The target is a four-helix bundle protein from the Patescibacteria group. Its site is made of helical surfaces and neighbouring loops, and the binder is a 90-residue minibinder. All structures and binding outcomes here come from computation, and none has been measured.

Target sequence: MVKNDTEKRVYDLEERTARFAEAIIDFCKTIPENVITRPIITQLVKAGTSQAANYYEACEAETTKDFIHKIGIVLKEIRETKLWLRLIARAHEPCKNRSRELWKEAHELNLIFAKSRKTAKENEAKQQRIHH

Starting binder sequence: ELIVERSDSDDTLGLTLKLKGDDVTLEFRALDKKDEAAKKAMKAMSKTIEKLKEKAKKKIAKADSPADKLKKLENVADIIFVQFQGPELK

The two are predicted to dock like this:
């Protein structure tokens, strides 16, 4: 799609996580509630919004160690989000394609945050080994 | 003058954070000056970079001692460098 200019690059990870949380909310609004989908929707909204909230908290960290810990929490929420996206597609087949699109974004965020955590750990180790 | 630099051999960008007296300066740079994509990304992120500069100044201003200033400078550099690189990861 040569003319698709709505695919803007997100250069601010805080914004990217917030937009993903918004997309999860919008997605969940489209899913009919029943005894099977309701528990999954509840968990999906919780995990999908919590990854953004925890990243916003990580950005306010005072130490590299605290940042690493909070990124670990973000990673857990993203992994849960991926699970719930997979399960909601099973519970309500009509949402399968949109769920897969969201799953792909969650996967990209997972890779980004995994690298972020690794880099922060490596840098923290370098600080501890430097003696003046 | 205190200087902290951060870079990743696999990445396109580096960070230099300097403290001179009470003045904090923060500079992101393309590690390969011929990397036009990296230069374009830095330009597109100019507002984010300014936000990160102000956050760095605030965090370092809270330091209680010269030794604390150096440690805070290193922590701030680590956190900001990772935040900045996220959008550029594959």
């Amino acid at each position: 799609m040569v003319k698709n200019d709505t695919e803007k690059r997100v250069y601010d990870l805080e914004e990217r996580t917030a937009r993903f949380a918004e997309a999860i909310i919008d997605f969940c609004k489209t899913i009919p509630e029943n005894v099977i989908t309701r528990p999954i929707i509840t968990q999906l909204v919780k995990a999908g919004t919590s990854q953004a909230a925890n990243y916003y908290e990580a950005c306010e960290a005072e130490t590299t160690k605290d940042f690493i810990h909070k990124i670990g929490i973000v990673l857990k929420e993203i992994r849960e989000t991926k699970l719930w996206l997979r399960l909601i597609a099973r519970a309500h087949e009509p949402c399968k394609n949109r769920s897969r699109e969201l799953w792909k974004e969650a996967h990209e965020l997972n890779l980004i945050f995994a690298k972020s955590r690794k880099t922060a750990k490596e840098n923290e180790a370098k600080q501890q080994r430097i003696h003046h | 003058e205190l200087i902290v630099e951060r870079s990743d051999s696999d990445d396109t960008l580096g960070l230099t954070l300097k403290l001179k007296g009470d003045d904090v300066t923060l500079e992101f740079r393309a590690l390969d000056k011929k990397d036009e994509a990296a230069k374009k990304a830095m330009k597109a992120m100019s507002k984010t970079i300014e936000k990160l500069k102000e956050k760095a100044k605030k965090k370092i201003a809270k330091a209680d001692s010269p030794a604390d200033k150096l440690k805070k400078l290193e922590n701030v550099a680590d956190i900001i460098f990772v935040q900045f690189q996220g959008p550029e990861l594959k």

The site takes in the target's Val10 to Glu14, the region from Tyr55 to Phe67, and a helical face from Ile112 to Gln127. Each step makes one mutation in the template, the best binder so far, and is judged against it.

Step 1. What happens when lysine 58, in the binder's first helix, is changed to glutamate?

Result: The mutation is predicted to be harmless, with no gain either. Neither side chain keeps a lasting contact with the target, which probably explains why reversing the charge matters so little. The template keeps Lys58.

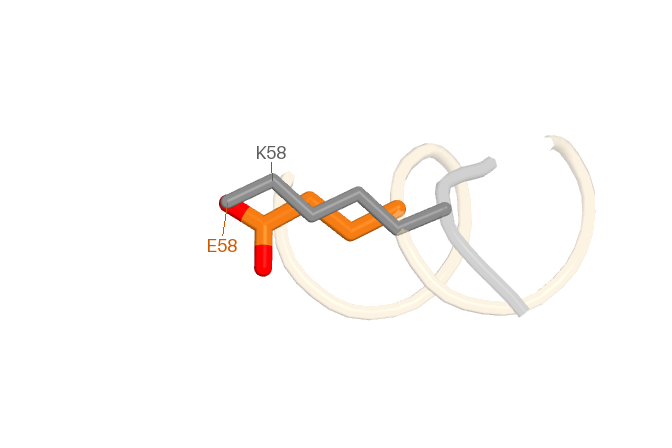
Lysine 58 to glutamate, with the old side chain gray and the new one orange; target residues, blue in the close-ups, are too distant to appear here. The close-ups each come from a single predicted structure, whose polar contacts are dashed; the text follows the consensus of the predictions, so the two can differ.

Step 2. What follows from mutating arginine 6 to histidine in the binder's first strand?

Result: Predicted affinity is lower. Arg6 lies against the target's Asn123, whereas the histidine variant cannot be placed reliably on the target. A shorter, mostly uncharged side chain may lack the reach this position needs. Arg6 stays.

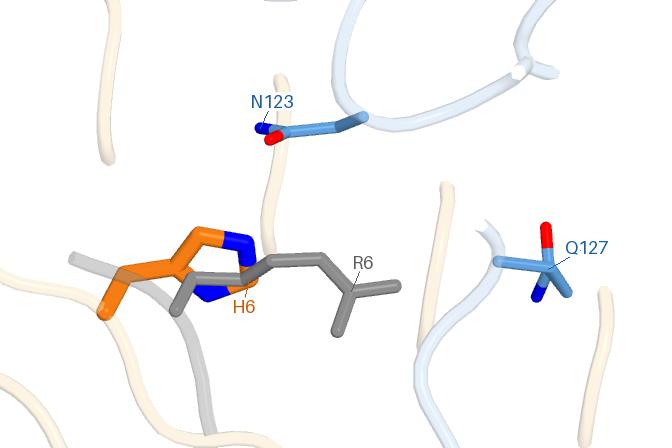
Arginine 6 to histidine, near the target's Asn123 and Gln127.

Step 3. How does proline 87 to glutamate, in the loop near the binder's end, fare?

Result: The variant is predicted to bind better. Pro87 rests against the target's Tyr11, Asp12 and Leu13. Glu87 still touches Tyr11 and adds a hydrogen bond to the backbone of Asp12, which a proline side chain cannot make and which may account for the gain.

Elsewhere, the binder's Gln85 gains a hydrogen bond to the target's Ser116, while its Asp78 loses one to the target's Gln127. Glu87 enters the template.

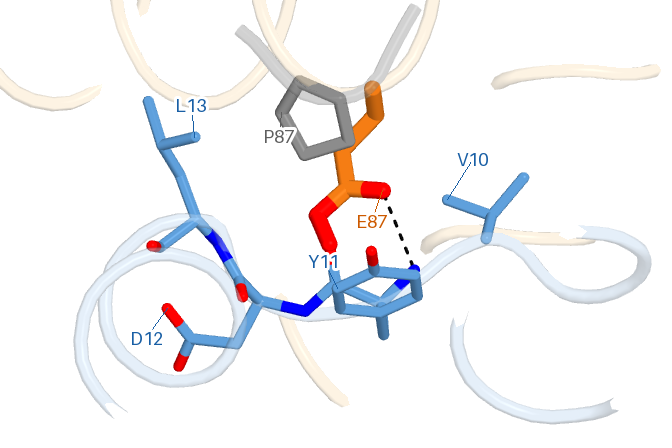
Proline 87 to glutamate, beside the target's Val10, Tyr11, Asp12 and Leu13.

Step 4. In the binder's second helix, what does asparagine 75 to aspartate do?

Result: The predicted effect is negative. Asn75 touches the target's Thr63 and hydrogen-bonds to the backbone of Ala61; with aspartate, the arrangement of the complex is uncertain. The two side chains are similar in shape, so the likely cost is trading a hydrogen-bond donor for a negative charge. The template is unchanged.

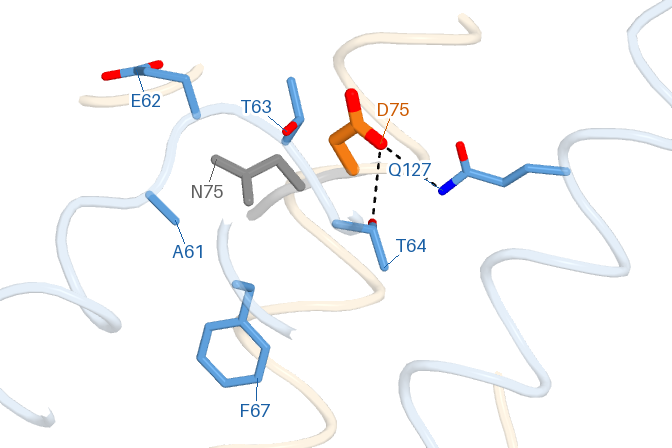
Asparagine 75 to aspartate, with the target's Ala61 to Thr64, Phe67 and Gln127.

Step 5. What comes of glutamine 83 to proline, at the end of the same helix?

Result: The binder is predicted to bind much worse. Gln83 lies against the target's Leu13 and hydrogen-bonds to its backbone. The proline variant has no dependable placement. Proline cannot supply that bond and may also distort the helix, so Gln83 remains.

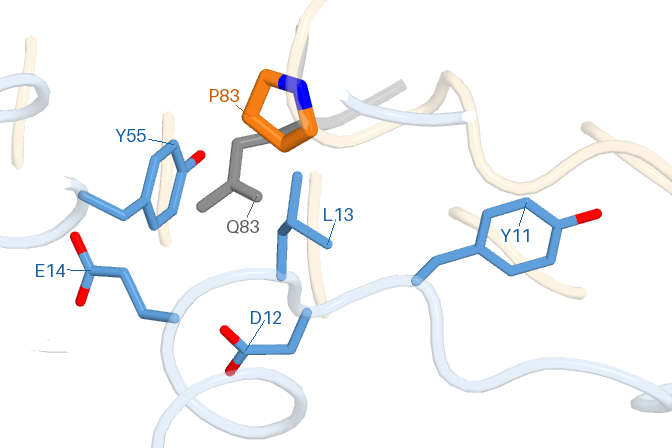
Glutamine 83 to proline, near the target's Tyr11 to Glu14 and Tyr55.

Step 6. What is the effect of aspartate 8 to serine, in the loop after the binder's first strand?

Result: Predicted affinity is far lower. Asp8 forms a salt bridge with the target's Lys115, and the serine variant yields no trustworthy complex. Serine is polar but neutral, which suggests that the charge pair is what counts. The template retains Asp8.

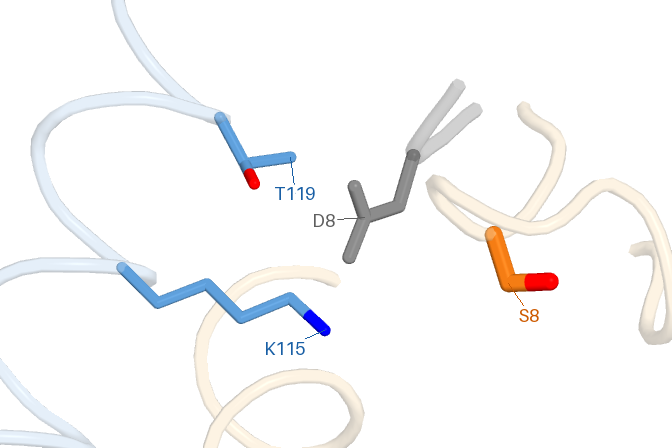
Aspartate 8 to serine, facing the target's Lys115 and Thr119.

Step 7. How does the binder respond to valine 82 to glycine in its second helix?

Result: In the prediction, it scores far above the template. Val82 sits against the target's Tyr55, Phe67 and Ser116. Gly82 gives up those side-chain contacts and hydrogen-bonds to Ser116 through its own backbone. The binder's Arg6 now also reaches the target's Lys126, and its Ser9 meets the target's Lys118 and Thr119, although the bond from binder Gln83 to target Leu13 is lost.

Glycine usually weakens a helix and buries less surface than valine. Here, removing the side chain plausibly lets the binder settle more snugly against the target. Gly82 is carried forward.

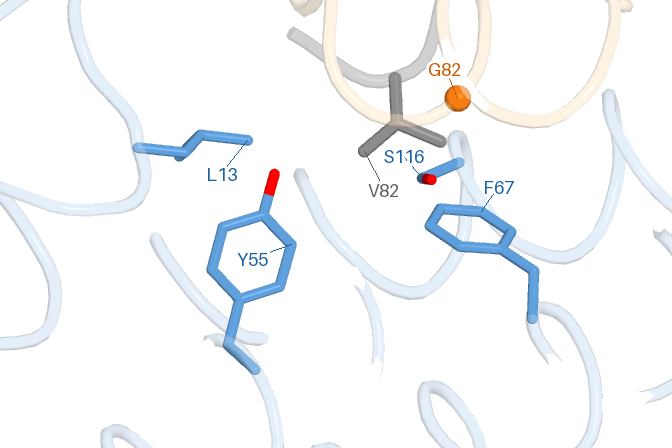
Valine 82 to glycine, among the target's Leu13, Tyr55, Phe67 and Ser116.

Step 8. What happens with lysine 90 to glutamine, at the binder's last residue?

Result: The mutation is predicted to be very harmful, and no reliable binding position emerges. Lys90 has no persistent contact with the target, so the contacts do not explain this outcome. It stays in the template.

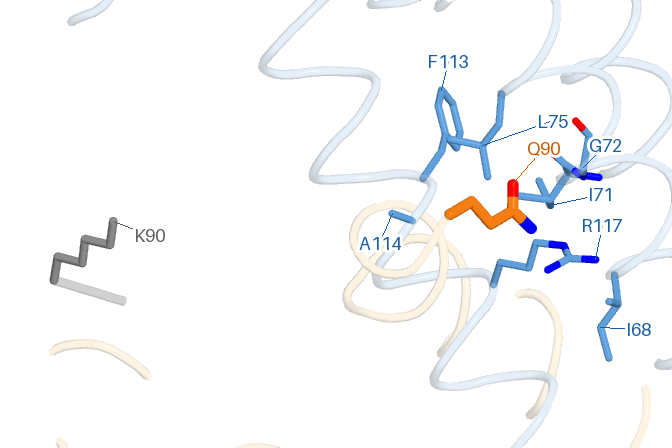
Lysine 90 to glutamine, overlaid on the earlier pose, with target residues including Ile71, Leu75, Phe113 and Arg117.

Step 9. How does lysine 55 to arginine, in the binder's first helix, turn out?

Result: The variant is predicted to bind worse. Both side chains form a salt bridge with the target's Glu14, but contacts disappear elsewhere: binder Arg6 with target Lys126, binder Asp8 with target Lys115, and binder Asn75 with the backbone of target Thr64. The bulkier arginine may keep its local partner at the expense of the wider fit. Lys55 is kept.

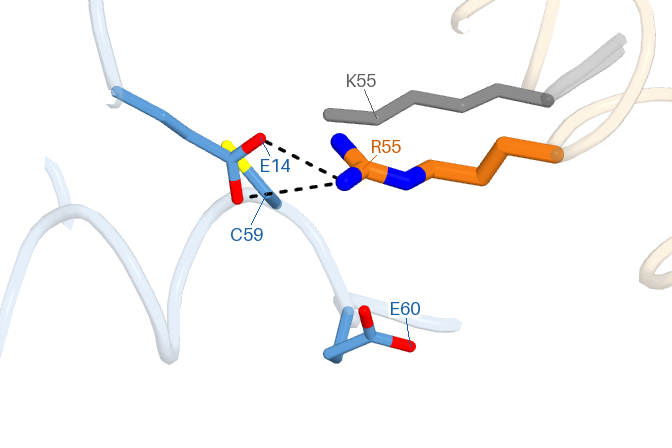
Lysine 55 to arginine, near the target's Glu14, Cys59 and Glu60.

Step 10. What does glutamate 74 to aspartate do in the binder's second helix?

Result: The predicted effect is strongly negative. Glu74 leans on the target's Gln127, while the aspartate variant's position is unresolved. The charge is the same, so the loss may reflect aspartate's shorter reach or its poorer suitability for a helix. Glu74 remains.

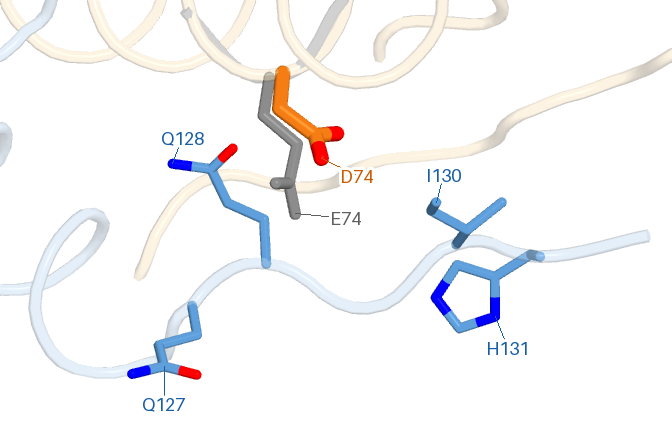
Glutamate 74 to aspartate, beside the target's Gln127, Gln128, Ile130 and His131.

Step 11. One turn along that helix, what follows from aspartate 78 to tryptophan?

Result: Predicted affinity is lower. Asp78 hydrogen-bonds to the target's Thr64 and Gln127 and touches Asn123. Trp78 keeps a bond to Thr64, spreads onto the target's Phe67, Thr119 and Ala120, and bonds to Ser116 through its backbone, but the Gln127 bond is gone.

The binder also shifts, and its Arg6, Lys59 and Glu74 each lose a contact. The large ring seems to win local contact by displacing the rest of the interface. The template keeps Asp78.

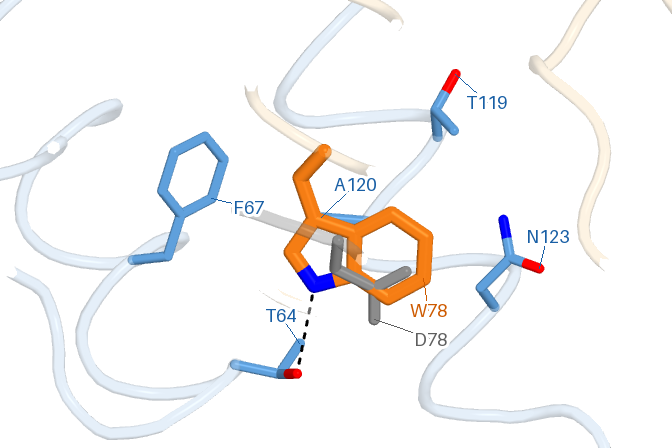
Aspartate 78 to tryptophan, with the old binder overlaid on the new pose near the target's Thr64, Phe67, Thr119, Ala120 and Asn123.

Step 12. What comes of lysine 59 to glutamate in the binder's first helix?

Result: This variant is predicted to bind much worse. Lys59 hydrogen-bonds to the backbone of the target's Cys59 and Ala61; with glutamate, no convincing complex is found. Lysine can donate to backbone carbonyls, whereas glutamate cannot and may be repelled by the target's nearby Glu60. Lys59 stays.

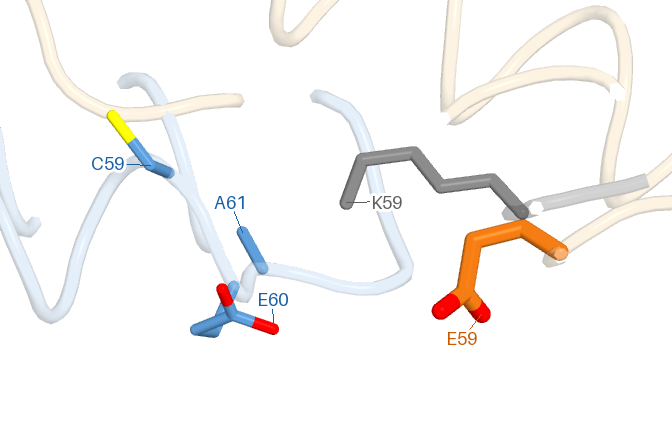
Lysine 59 to glutamate, overlaid on the earlier pose by the target's Cys59, Glu60 and Ala61.

Step 13. How does glutamate 74 to phenylalanine fare in the binder's second helix?

Result: The prediction puts it far below the template. Glu74 touches the target's Gln127, but the phenylalanine variant cannot be positioned with any certainty. Taken with the aspartate result, this suggests a need for a long, flexible, polar side chain, which neither substitute offers. The template is unchanged.

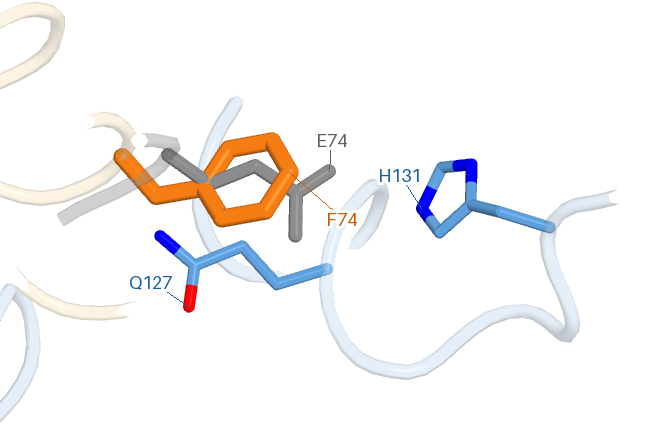
Glutamate 74 to phenylalanine, overlaid on the earlier pose near the target's Gln127 and His131.

Step 14. Next door in the binder, what is the effect of asparagine 75 to isoleucine?

Result: The mutation is predicted to be very harmful. In the current template, Asn75 touches the target's Thr63 and hydrogen-bonds to Gln127 and to both the side chain and backbone of Thr64. Ile75 lies against the target's Ala61, Glu62 and Thr63 without making those bonds, and the binder's Asp78 also loses its bond to Gln127.

Since aspartate is also unfavorable here, the position appears to want a neutral amide that can both donate and accept hydrogen bonds. Asn75 is retained.

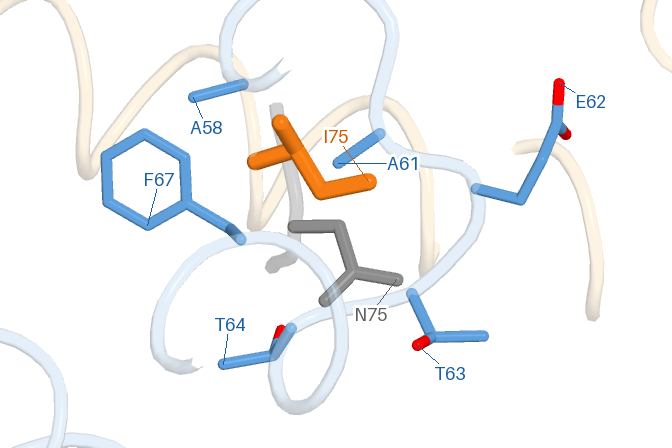
Asparagine 75 to isoleucine, with the old binder overlaid on the new pose beside the target's Ala61 to Thr64 and Phe67.

Step 15. What happens on mutating isoleucine 79 to lysine in the binder's second helix?

Result: Predicted affinity is much lower. Ile79 nestles against the target's Ala61, Glu62, Thr63 and Phe67, and the lysine variant has no well-defined placement. A long, charged side chain probably suits this partly hydrophobic niche poorly, despite the glutamates nearby. Ile79 stays.

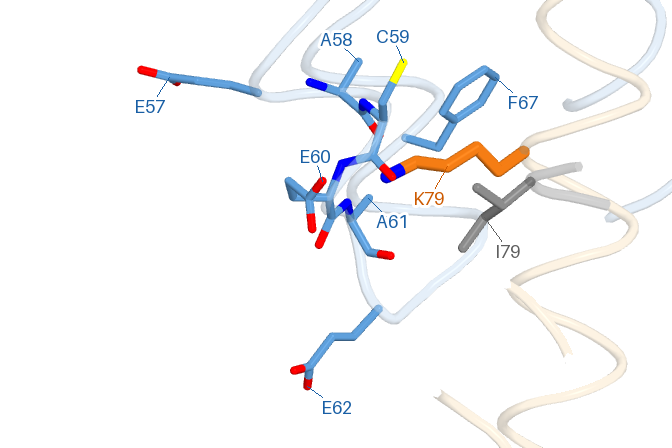
Isoleucine 79 to lysine, overlaid on the earlier pose among the target's Glu57 to Glu62 and Phe67.

Step 16. Back in the binder's first strand, what does arginine 6 to aspartate do?

Result: The predicted effect is large and negative. Arg6 now lies along the target's Asn123 and Lys126, while the aspartate variant leaves the complex in doubt. A negative charge near Lys126 might look attractive, but aspartate, like histidine, is much shorter than arginine and may be unable to cover this surface. Arg6 remains.

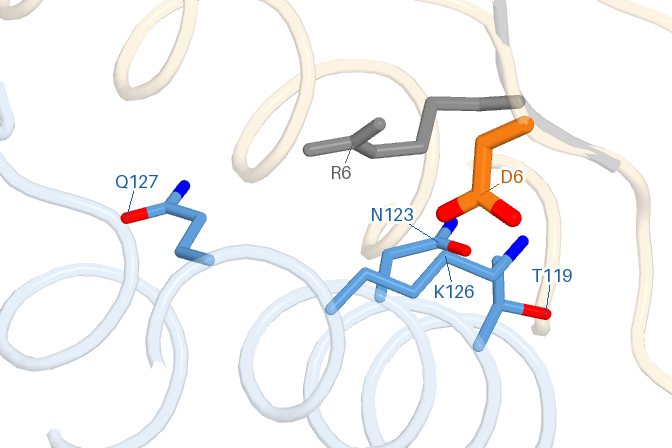
Arginine 6 to aspartate, overlaid on the earlier pose near the target's Thr119, Asn123, Lys126 and Gln127.

Step 17. How does alanine 41 to histidine, in the binder's first helix, turn out?

Result: The variant is predicted to bind better. Ala41 touches the target's Tyr11 in the starting design, but by this stage neither alanine nor histidine holds a consistent contact with the target. The contacts leave the gain unexplained. His41 joins the template.

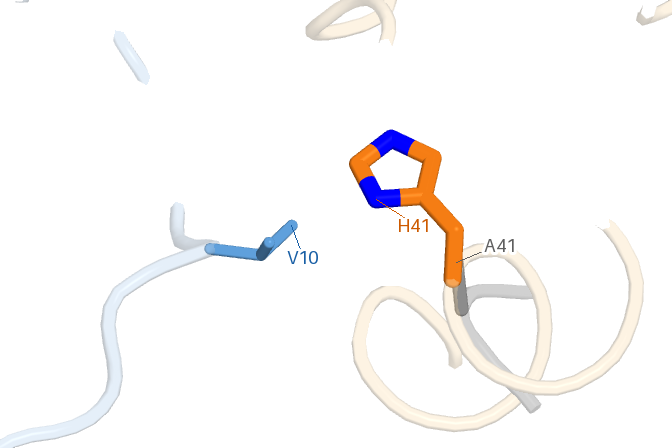
Alanine 41 to histidine, near the target's Val10.

Step 18. What follows from glutamate 88 to isoleucine in the binder's closing loop?

Result: Its predicted binding scores below the template's. Neither residue engages the target steadily. The binder's Gln85 gains contacts with the target's Lys115 and Thr119, while binder Lys51 loses a contact with target Asp12 and binder Glu74 loses its backbone bond to target Gln127. Any cost is probably indirect, and Glu88 is kept.

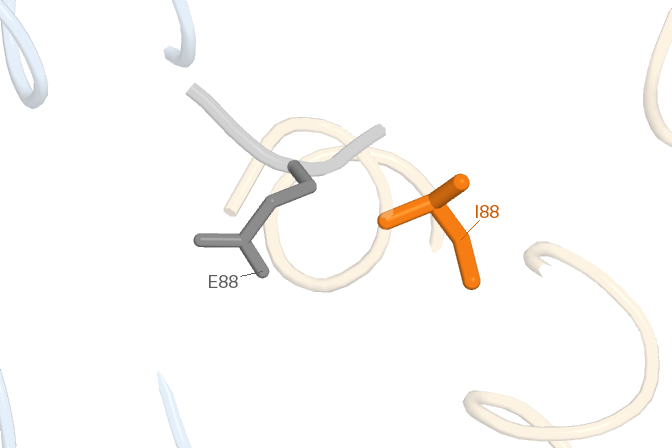
Glutamate 88 to isoleucine, with the old binder overlaid on the new pose and no target residue near enough to show.

Step 19. What is the effect of isoleucine 79 to methionine in the binder's second helix?

Result: The binder is predicted to bind far worse. Met79 keeps isoleucine's contacts with the target's Thr63 and Phe67 and adds Thr64, but leaves Ala61 and Glu62. The binder shifts, and its Asp8 loses the salt bridge to the target's Lys115, despite new contacts from binder Ser7, Ser9 and His41.

Methionine and lysine are both long and unbranched, so isoleucine's compact, branched shape may matter as well as its hydrophobicity. The template keeps Ile79.

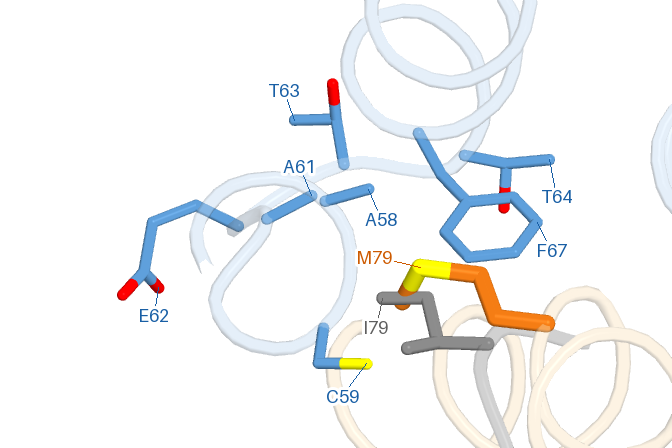
Isoleucine 79 to methionine, among the target's Ala58, Cys59, Ala61 to Thr64 and Phe67.

The best design overall carries proline 87 to glutamate, valine 82 to glycine and alanine 41 to histidine. It is predicted to bind far better than the starting binder, and its interface is modelled with confidence.

Final binder sequence: ELIVERSDSDDTLGLTLKLKGDDVTLEFRALDKKDEAAKKHMKAMSKTIEKLKEKAKKKIAKADSPADKLKKLENVADIIFGQFQGEELK

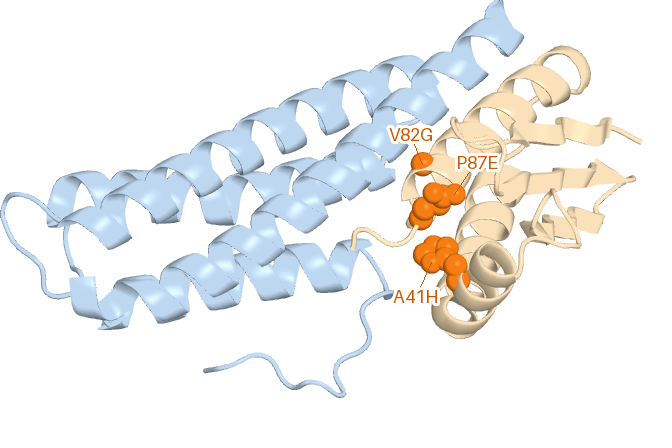
The whole final complex, with the target pale blue, the binder pale orange and the side chains that differ from the start as orange spheres.

For this target, the predictions favor a closely fitted second helix in the binder. They favor glycine at 82, bonding through its backbone to the target's Ser116, and a branched hydrophobic isoleucine at 79 against the target's Phe67 and Ala61 to Thr63. Asparagine at 75 and aspartate at 78 supply hydrogen bonds to the target's Thr64 and Gln127, with glutamate at 74 alongside Gln127 and glutamine at 83 ending the helix.

Around that core, they favor a long arginine at binder position 6 for the target's Asn123 and Lys126, and an acidic residue at 8 for the target's Lys115. Lysines at binder positions 55 and 59 suit the target's Glu14 and the backbone of its Cys59 and Ala61, respectively. Glutamate is preferred to proline at binder position 87, by the target's Tyr11 and Asp12. His41, Glu88 and Lys90 of the binder are also favored, without direct contacts to explain why.

The predictions argue against bulk at binder positions 78 and 82, proline at 83, shorter side chains at 6 and 74, an aromatic ring at 74, and giving up the hydrogen-bond donors at 59 and 75. Even conservative swaps at 55, 74 and 79 are predicted to be harmful, so the binder needs to match this site in shape as well as in charge and polarity.